Scientist: The target is a PadR-family transcriptional regulator from Actinomycetes: MGDAAWPSEWLRGVLGPAVLSILSEREAYGYLIAQRLEQGGLGHVKGGTLYPLLARYESAGLLESSWQEGDGGPGRKFFTITEAGAAELSGLRERWAAFSHRAGALINPEEAMR

The starting antibody Fv, numbered sequentially along each chain, is: VH: EVQLVQSGAEVKKPGSSVKVSCKASGYTFTSYIIHWVRQAPGQGLEWIGEIYSGTGAAKYNQKFKDRATLTVDKSTSTAYMELSSLRSEDTAVYYCARTDVFDLDPVMDVWGQGTLVTVSS VL: DIQMTQSPSSVSASVGDRVTITCKASQSISDNLAWYQQKPGKSPKLLIYKAGTLQSGVPSRFSDSGSGTDFTLTISSLQPEDFATYFCQQEYSVPATFGGGTKVEIK

Folding the sequences together gives this model.
């Protein structure tokens, strides 16, 4: 948890799984997804990063979307995880758990000795 | 080594179909999108469509949506592009290229060698 | 679809010259732009992506600048192996779209 920005290289490996995980709980539009990421401690994720990822995941069949008209404002595109997206997330969760445990042990050997 | 190896050149008559293969090796095939891009002689690059090898979900350039079919075979790590109702203007080199669906910087980093398809009577 | 307009369509230059190629997107793509080099008879080769990141093995004489809608590829001192056609491509949205290409020819 940090008040400081994370290294961009660290975020590259977690942002996709984090977005899928957020959408596995309920559908959301991009602003809400960005808000959830910030609340989760990953910092502010720009629209120029988030929206291409969402578009790519939709094209790949991991997400689907629907358009909702705005009430007095522009409409918003909501994203929902698909069955295929949930399967990908399950695999990513397993691999992430293994990776983070191994990386943690190497980076912080005091934790490995406890 | 990461490679995309395409099937050989084809000569086709107008009205027929062609199916080009793109065999992947050296990486996790099911984590990548395969794009199909063509280039007519002396012309620029034209995106035909893309398919995610993990789900088989495909998206097409509107121009080709009624004639192109993209498929994958996970067991052989091979992507296919079929183009039907061929015309002389479909004469081009057809390329496959990959992008990592999970990368924040998705670029076509590896391309196949290209497959020349010639459509002539 | 996001249209990519590339200019010039060709440029004649000598070894050692500075060459500049521009690419304009029909809407903002942030920094989601890639540049490719293609030599005759060969597949395109990735040069630069994310508006400034050089692909491994690409000489430092290649650089780009821009964000939003207007992007520029620069070759600071043209070498004999740089005579090729160059394409820009946006990866902000689907479908992926390419600029029309710029052929760099020896003068």
């Amino acid at each position: 948890m940090g008040d400081a920005a994370w290294p961009s290289e660290w975020l590259r490996g977690v942002l996709g799984p984090a977005v899928l995980s957020i959408l596995s709980e309920r559908e959301a539009y991009g602003y809400l997804i960005a808000q959830r990421l910030e609340q989760g401690g990953l910092g502010h994720v720009k629209g120029g990063t988030l929206y291409p990822l969402l578009a790519r995941y939709e094209s790949a069949g991991l997400l689907e979307s629907s358009w909702q008209e705005g009430d007095g404002g522009p409409g918003r595109k909501f994203f929902t995880i698909t069955e295929a997206g949930a399967a990908e997330l399950s695999g990513l969760r397993e691999r992430w758990a293994a990776f983070s445990h191994r990386a943690g042990a190497l980076i912080n050997p005091e934790e490995a000795m406890r | 080594e990461v490679q995309l190896v395409q099937s050989g050149a084809e000569v086709k008559k107008p009205g027929s179909s062609v199916k080009v293969s793109c065999k992947a090796s050296g990486y996790t095939f099911t984590s990548y999108i395969i794009h199909w891009v063509r280039q007519a002689p002396g012309q620029g690059l034209e995106w035909i469509g893309e398919i995610y090898s993990g789900t088989g979900a495909a998206k097409y350039n509107q121009k080709f949506k009624d004639r192109a079919t993209l498929t994958v075979d996970k067991s052989t790590s091979t992507a296919y592009m079929e183009l039907s109702s061929l015309r002389s203007e479909d004469t081009a080199v057809y390329y496959c290229a990959r992008t990592d669906v999970f990368d924040l910087d998705p670029v076509m980093d590896v391309w196949g060698q290209g497959t020349l398809v010639t459509v002539s009577s | 679809d996001i249209q990519m307009t590339q200019s010039p369509s060709s440029v004649s230059a000598s070894v050692g010259d500075r060459v500049t190629i521009t690419c304009k997107a029909s809407q903002s793509i942030s920094d989601n732009l890639a540049w490719y080099q293609q030599k005759p008879g060969k597949s395109p080769k990735l040069l630069i992506y994310k508006a400034g990141t050089l692909q491994s093995g690409v000489p430092s004489r290649f650089s780009d600048s821009g964000s939003g809608t207007d992007f520029t590829l620069t070759i600071s001192s043209l070498q004999p192996e740089d005579f090729a056609t160059y394409f820009c491509q946006q990866e902000y949205s689907v479908p992926a779209t390419f600029g029309g290409g710029t052929k760099v020819e020896i003068k």

Colleague: The structures, and whether each change strengthens, weakens or preserves binding, are computed rather than measured.

Scientist: Are heavy-chain T55A and K59Q together expected to enhance or reduce affinity?

Colleague: They are expected to reduce it greatly, so the starting design remains the template, our best so far. In CDR-H2, Thr55 hydrogen-bonds to the backbone of target Ala60, and Lys59 grazes target Ser59. Alanine lacks the hydroxyl for that bond, but the variant has no reliable pose, and neither change can be blamed alone.

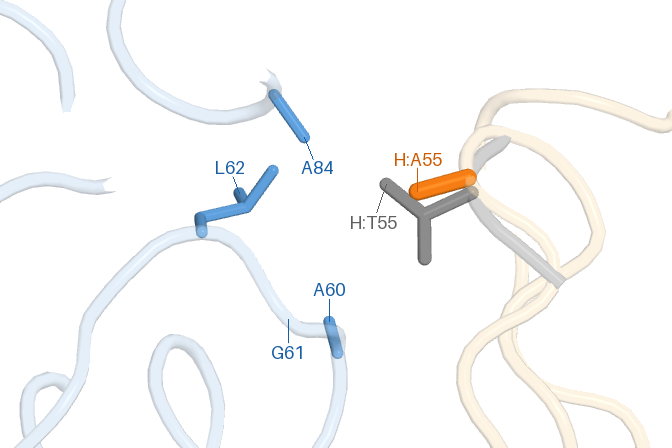
Heavy-chain T55A near target Ala60 and Leu62, with the old side chain gray, the new one orange and target residues blue. Throughout, dashed lines are the polar contacts of just the one model drawn; the text follows the consensus of the predictions, so the two can differ.

Scientist: Does heavy-chain L104E with light-chain Y92V retain, exceed or fall short of the template's binding?

Colleague: It is predicted to fall far short. Leu104 in CDR-H3 rests against target Arg12, Leu15 and Thr49, and Tyr92 in CDR-L3 against target Pro52. The new contacts are uncertain, but putting a charge in a partly nonpolar patch and removing an aromatic ring could both be costly.

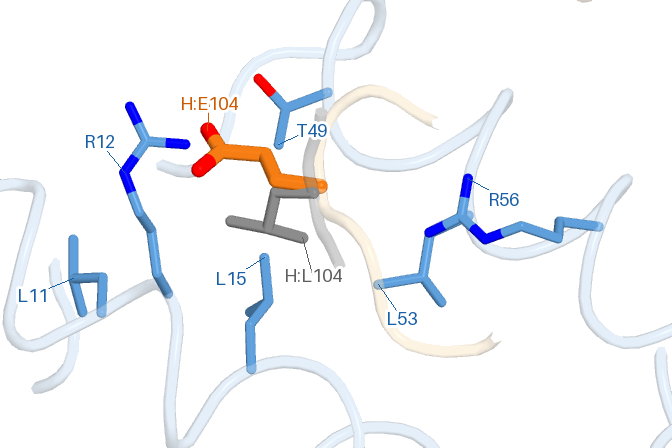
Heavy-chain L104E, overlaid on the template's pose, near target Arg12, Leu15 and Thr49.

Scientist: What do heavy-chain D100E and P106A do to affinity?

Colleague: They raise predicted affinity, and both enter the template. Before and after, CDR-H3 position 100 only brushes target Arg56 while position 106 packs against it. Heavy-chain Val101 stops packing on that arginine. Removing proline might let the loop settle differently, but the contacts don't explain the gain.

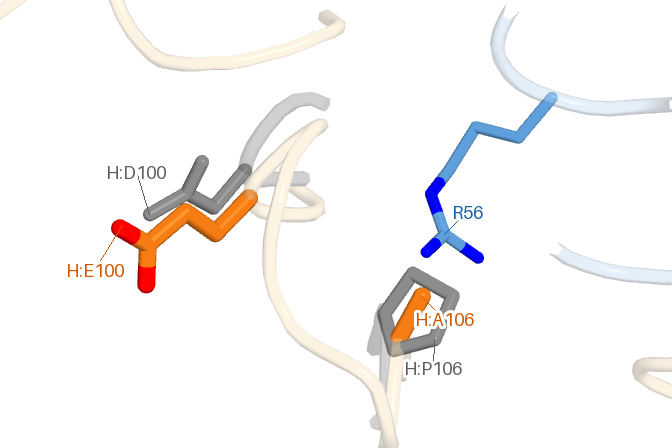
Heavy-chain P106A and D100E beside target Arg56.

Scientist: Is light-chain S93D expected to be affinity-enhancing or affinity-reducing?

Colleague: It is expected to be enhancing, and is carried forward. Ser93 in CDR-L3 has no consistent target contact, and aspartate just reaches target Ala55. So faint a contact explains little, though a negative charge may suit a target surface bearing arginines.

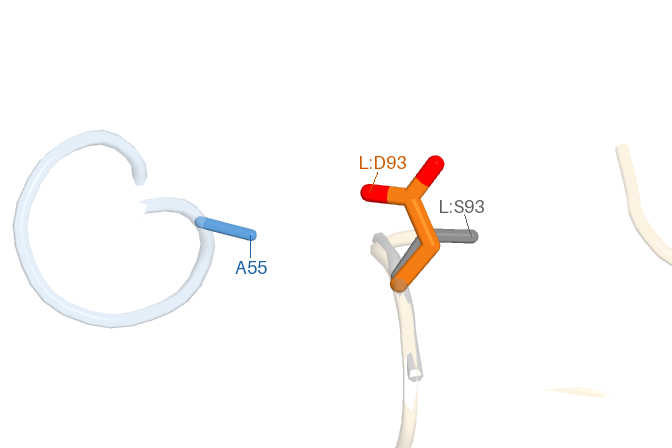
Light-chain S93D beside target Ala55.

Scientist: Does the heavy-chain Y52W and A106L variant match, exceed or fall short of the template?

Colleague: Its modelled binding falls far short. Tyr52 in CDR-H2 lies against target Ala60 and Leu62 and hydrogen-bonds to target Glu88, while Ala106 meets target Arg56. Both replacements are bulkier, and tryptophan lacks the hydroxyl. Crowding is plausible, but there is no dependable pose to show it.

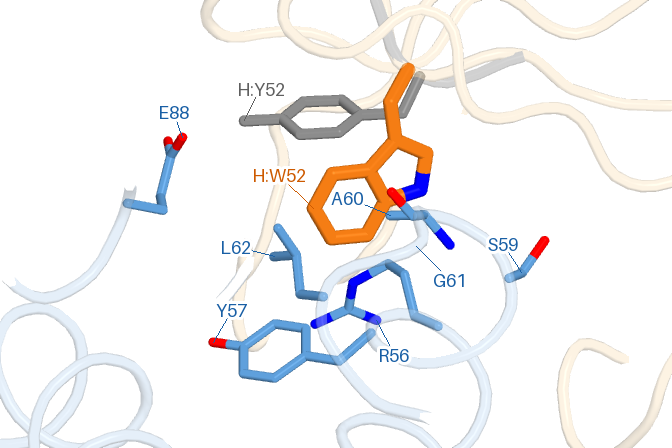
Heavy-chain Y52W, overlaid on the template's pose, near target Ala60, Leu62 and Glu88.

Scientist: What happens to affinity with heavy-chain Y52M and K59Q?

Colleague: It drops sharply in the prediction, with no clear binding arrangement. Methionine is hydrophobic but cannot reproduce tyrosine's ring or its bond to target Glu88. Glutamine removes the charge of Lys59, which in this template packs against target Ser59. Either loss could matter.

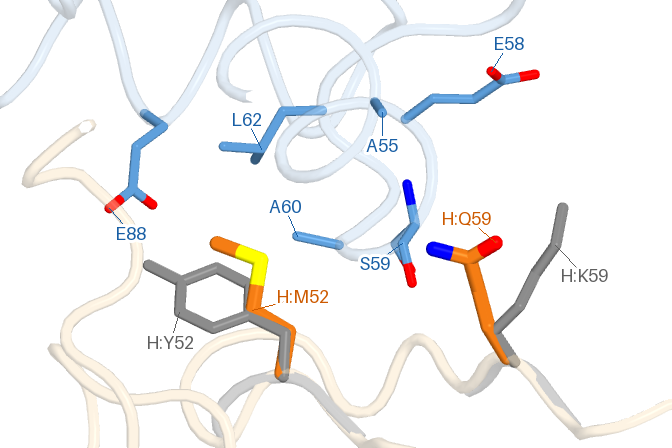
Heavy-chain Y52M and K59Q, overlaid on the template's pose, near target Ser59, Ala60 and Glu88.

Scientist: Should we expect heavy-chain Y52V with V101E to enhance or reduce affinity?

Colleague: Expect a large reduction. Val101 in CDR-H3 touches target Tyr57 and hydrogen-bonds through its backbone to target Arg56. The variant cannot be placed confidently, but glutamate may be too polar there, and valine at heavy-chain 52 cannot make tyrosine's hydrogen bond.

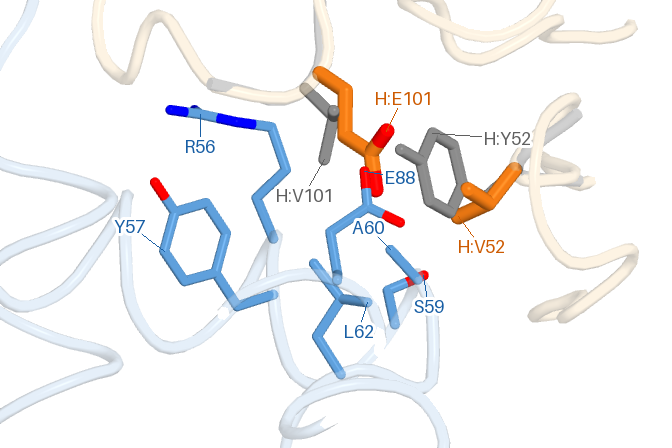
Heavy-chain V101E and Y52V, overlaid on the template's pose, near target Arg56, Tyr57 and Glu88.

Scientist: Does heavy-chain V101K alone retain, exceed or fall short of the template's binding?

Colleague: It is computed to fall far short, and here a single change is responsible. No trustworthy pose emerges. The likely reason is that a long, charged side chain fits poorly where valine makes nonpolar contact with target Tyr57.

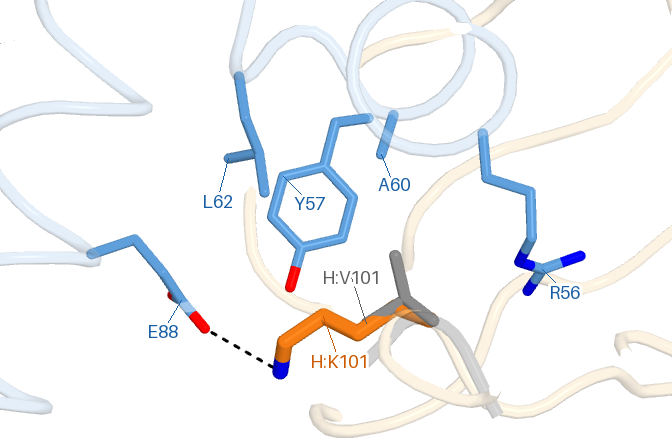
Heavy-chain V101K near target Arg56, Tyr57 and Leu62.

Scientist: What does heavy-chain E100M do to affinity?

Colleague: Nothing meaningful; predicted affinity holds steady, and the template keeps Glu100. Both glutamate and methionine only skim target Arg56, which suggests that the charge at this position contributes little.

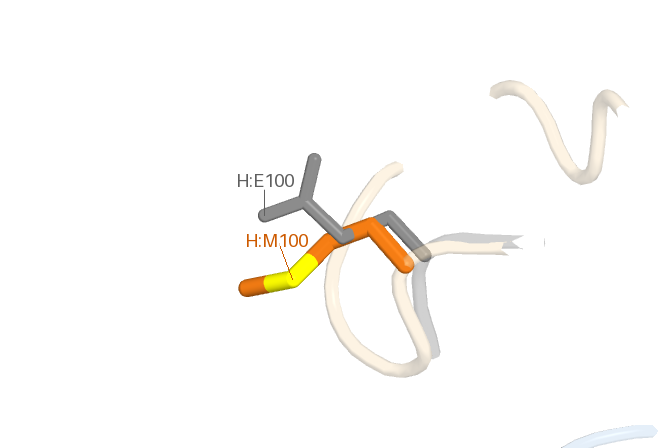
Heavy-chain E100M, with no target residue close enough to be drawn.

Scientist: Is heavy-chain K59H expected to strengthen or weaken binding?

Colleague: It is expected to weaken it greatly. Histidine still packs against target Ser59, but other contacts shift. Heavy-chain Ile33 leaves target Arg56, heavy-chain Ala57 leaves target Ala60, and heavy-chain Tyr52 loses its bond to target Glu88. A new backbone hydrogen bond from heavy-chain Glu100 to target Arg56, and packing of heavy-chain Val101 on target Ala60, apparently fail to compensate. Lysine may help keep CDR-H2 seated.

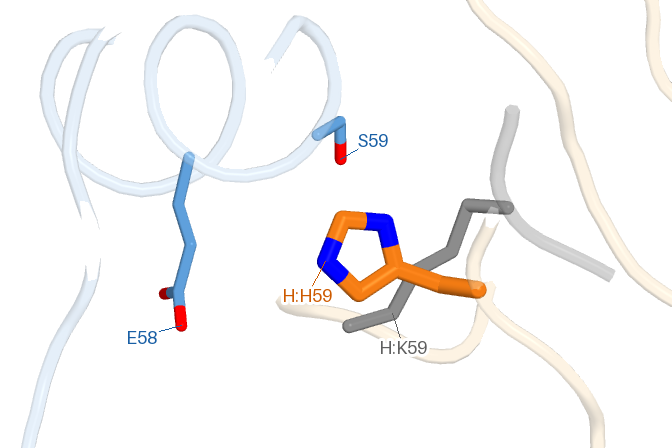
Heavy-chain K59H beside target Glu58 and Ser59.

Scientist: Does heavy-chain V101L retain, exceed or fall short of the template's binding?

Colleague: It is predicted to retain it, so Val101 stays. Leucine preserves the backbone bond and the contact with target Tyr57, and adds packing against target Arg56, Ala60 and Leu62. Meanwhile, heavy-chain Leu104 loses contact with target Leu53, perhaps offsetting those additions.

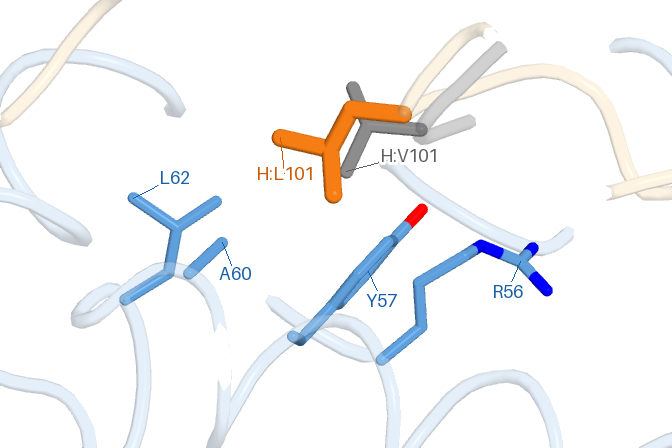
Heavy-chain V101L among target Arg56, Tyr57, Ala60 and Leu62.

Scientist: How do heavy-chain Y52R and V101I affect affinity?

Colleague: They lower computed affinity steeply and leave the pose unresolved. Arginine puts a flexible, charged group where tyrosine's ring covers target Ala60 and Leu62, while isoleucine adds bulk beside target Tyr57. Tolerance of leucine at heavy-chain 101 makes arginine the likelier cause, but this trial cannot separate them.

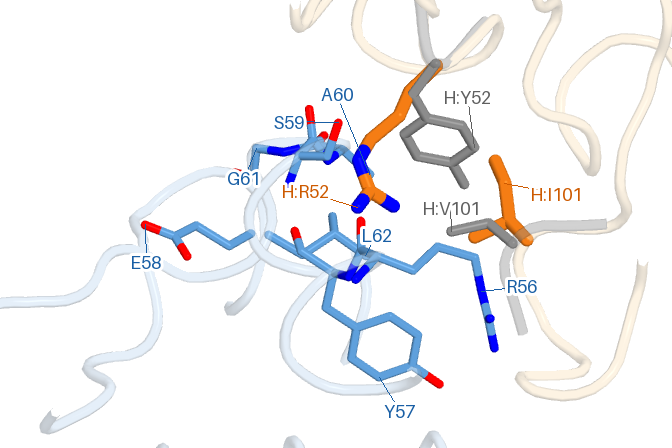
Heavy-chain Y52R and V101I, overlaid on the template's pose, near target Tyr57, Ala60 and Leu62.

Scientist: Are light-chain Y92Q and V94S expected to enhance or reduce affinity?

Colleague: They are expected to reduce it. In the template's CDR-L3, Tyr92 packs against target Tyr51 and Pro52, and Val94 against target Ser59. Glutamine and serine hardly reach those partners, suggesting that smaller, polar side chains cover this helix less well.

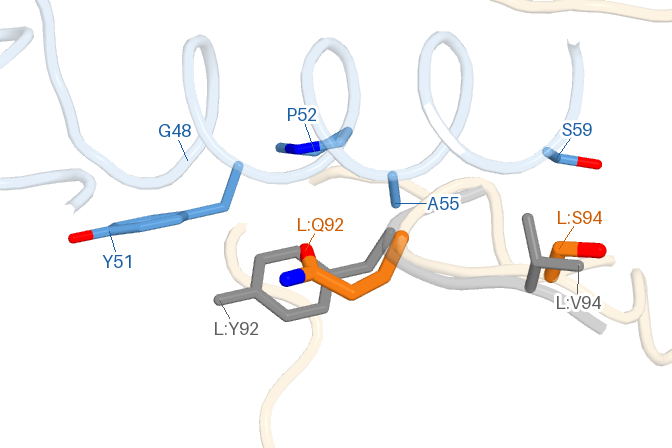
Light-chain Y92Q and V94S near target Tyr51, Pro52 and Ser59.

Scientist: Does heavy-chain E100D with D103L match, exceed or fall short of the template?

Colleague: It exceeds it in predicted binding, and both changes are kept. Position 100 returns to aspartate, still only brushing target Arg56. Position 103 in CDR-H3 trades a salt bridge with target Arg12 for packing against it, and keeps its backbone bond to target Arg56.

Target Arg12 also gains a backbone-to-backbone hydrogen bond with heavy-chain Leu104 and packing from heavy-chain Asp105, while heavy-chain Tyr52 adds packing on target Glu88. Heavy-chain Leu104 and Ala106 lose contact with target Leu53 and Arg56, respectively. A closer fit around Arg12 may outweigh these losses, though neither change is tested alone.

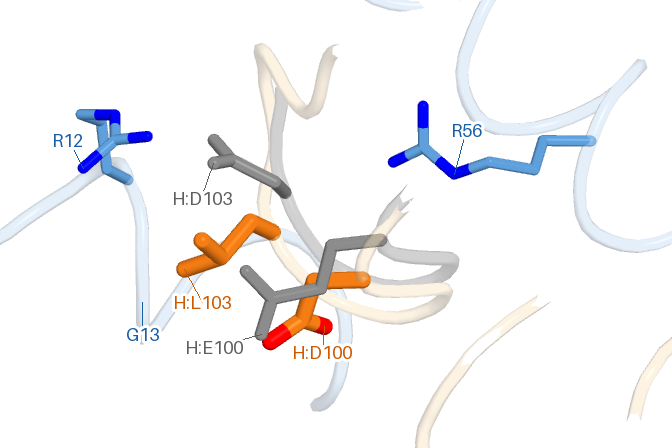
Heavy-chain D103L and E100D near target Arg12, Gly13 and Arg56.

Scientist: Which design ranks best overall?

Colleague: The one carrying heavy-chain D103L and P106A with light-chain S93D, which has a confidently modelled interface and is predicted to bind far better than the start: VH: EVQLVQSGAEVKKPGSSVKVSCKASGYTFTSYIIHWVRQAPGQGLEWIGEIYSGTGAAKYNQKFKDRATLTVDKSTSTAYMELSSLRSEDTAVYYCARTDVFLLDAVMDVWGQGTLVTVSS VL: DIQMTQSPSSVSASVGDRVTITCKASQSISDNLAWYQQKPGKSPKLLIYKAGTLQSGVPSRFSDSGSGTDFTLTISSLQPEDFATYFCQQEYDVPATFGGGTKVEIK

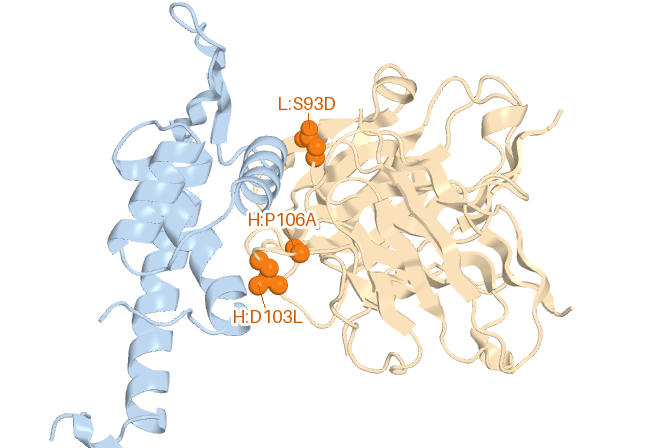
The whole final complex, with the target pale blue, the binder pale orange and side chains that differ from the start as orange spheres.

Scientist: What does this target want from a binder?

Colleague: The predictions favor nonpolar packing along its helices, secured by hydrogen bonds. In the heavy chain, that means Tyr52 against target Ala60, Leu62 and Glu88, Lys59 beside target Ser59, and valine or leucine at 101 against target Tyr57. Heavy-chain Phe102, never varied, shares that patch. Heavy-chain Leu103 and Leu104 pack around target Arg12 while Asp105 supplies a salt bridge, and the same loop's backbone holds target Arg56.

In the light chain, they favor Tyr92 over target Tyr51 and Pro52, and Asp93, which hydrogen-bonds to target Tyr51 in the final model.

They argue against lysine at heavy-chain 101 and histidine at heavy-chain 59. From paired changes only, they also discourage replacing heavy-chain Tyr52, placing glutamate at heavy-chain 101 or 104, and shrinking light-chain Tyr92.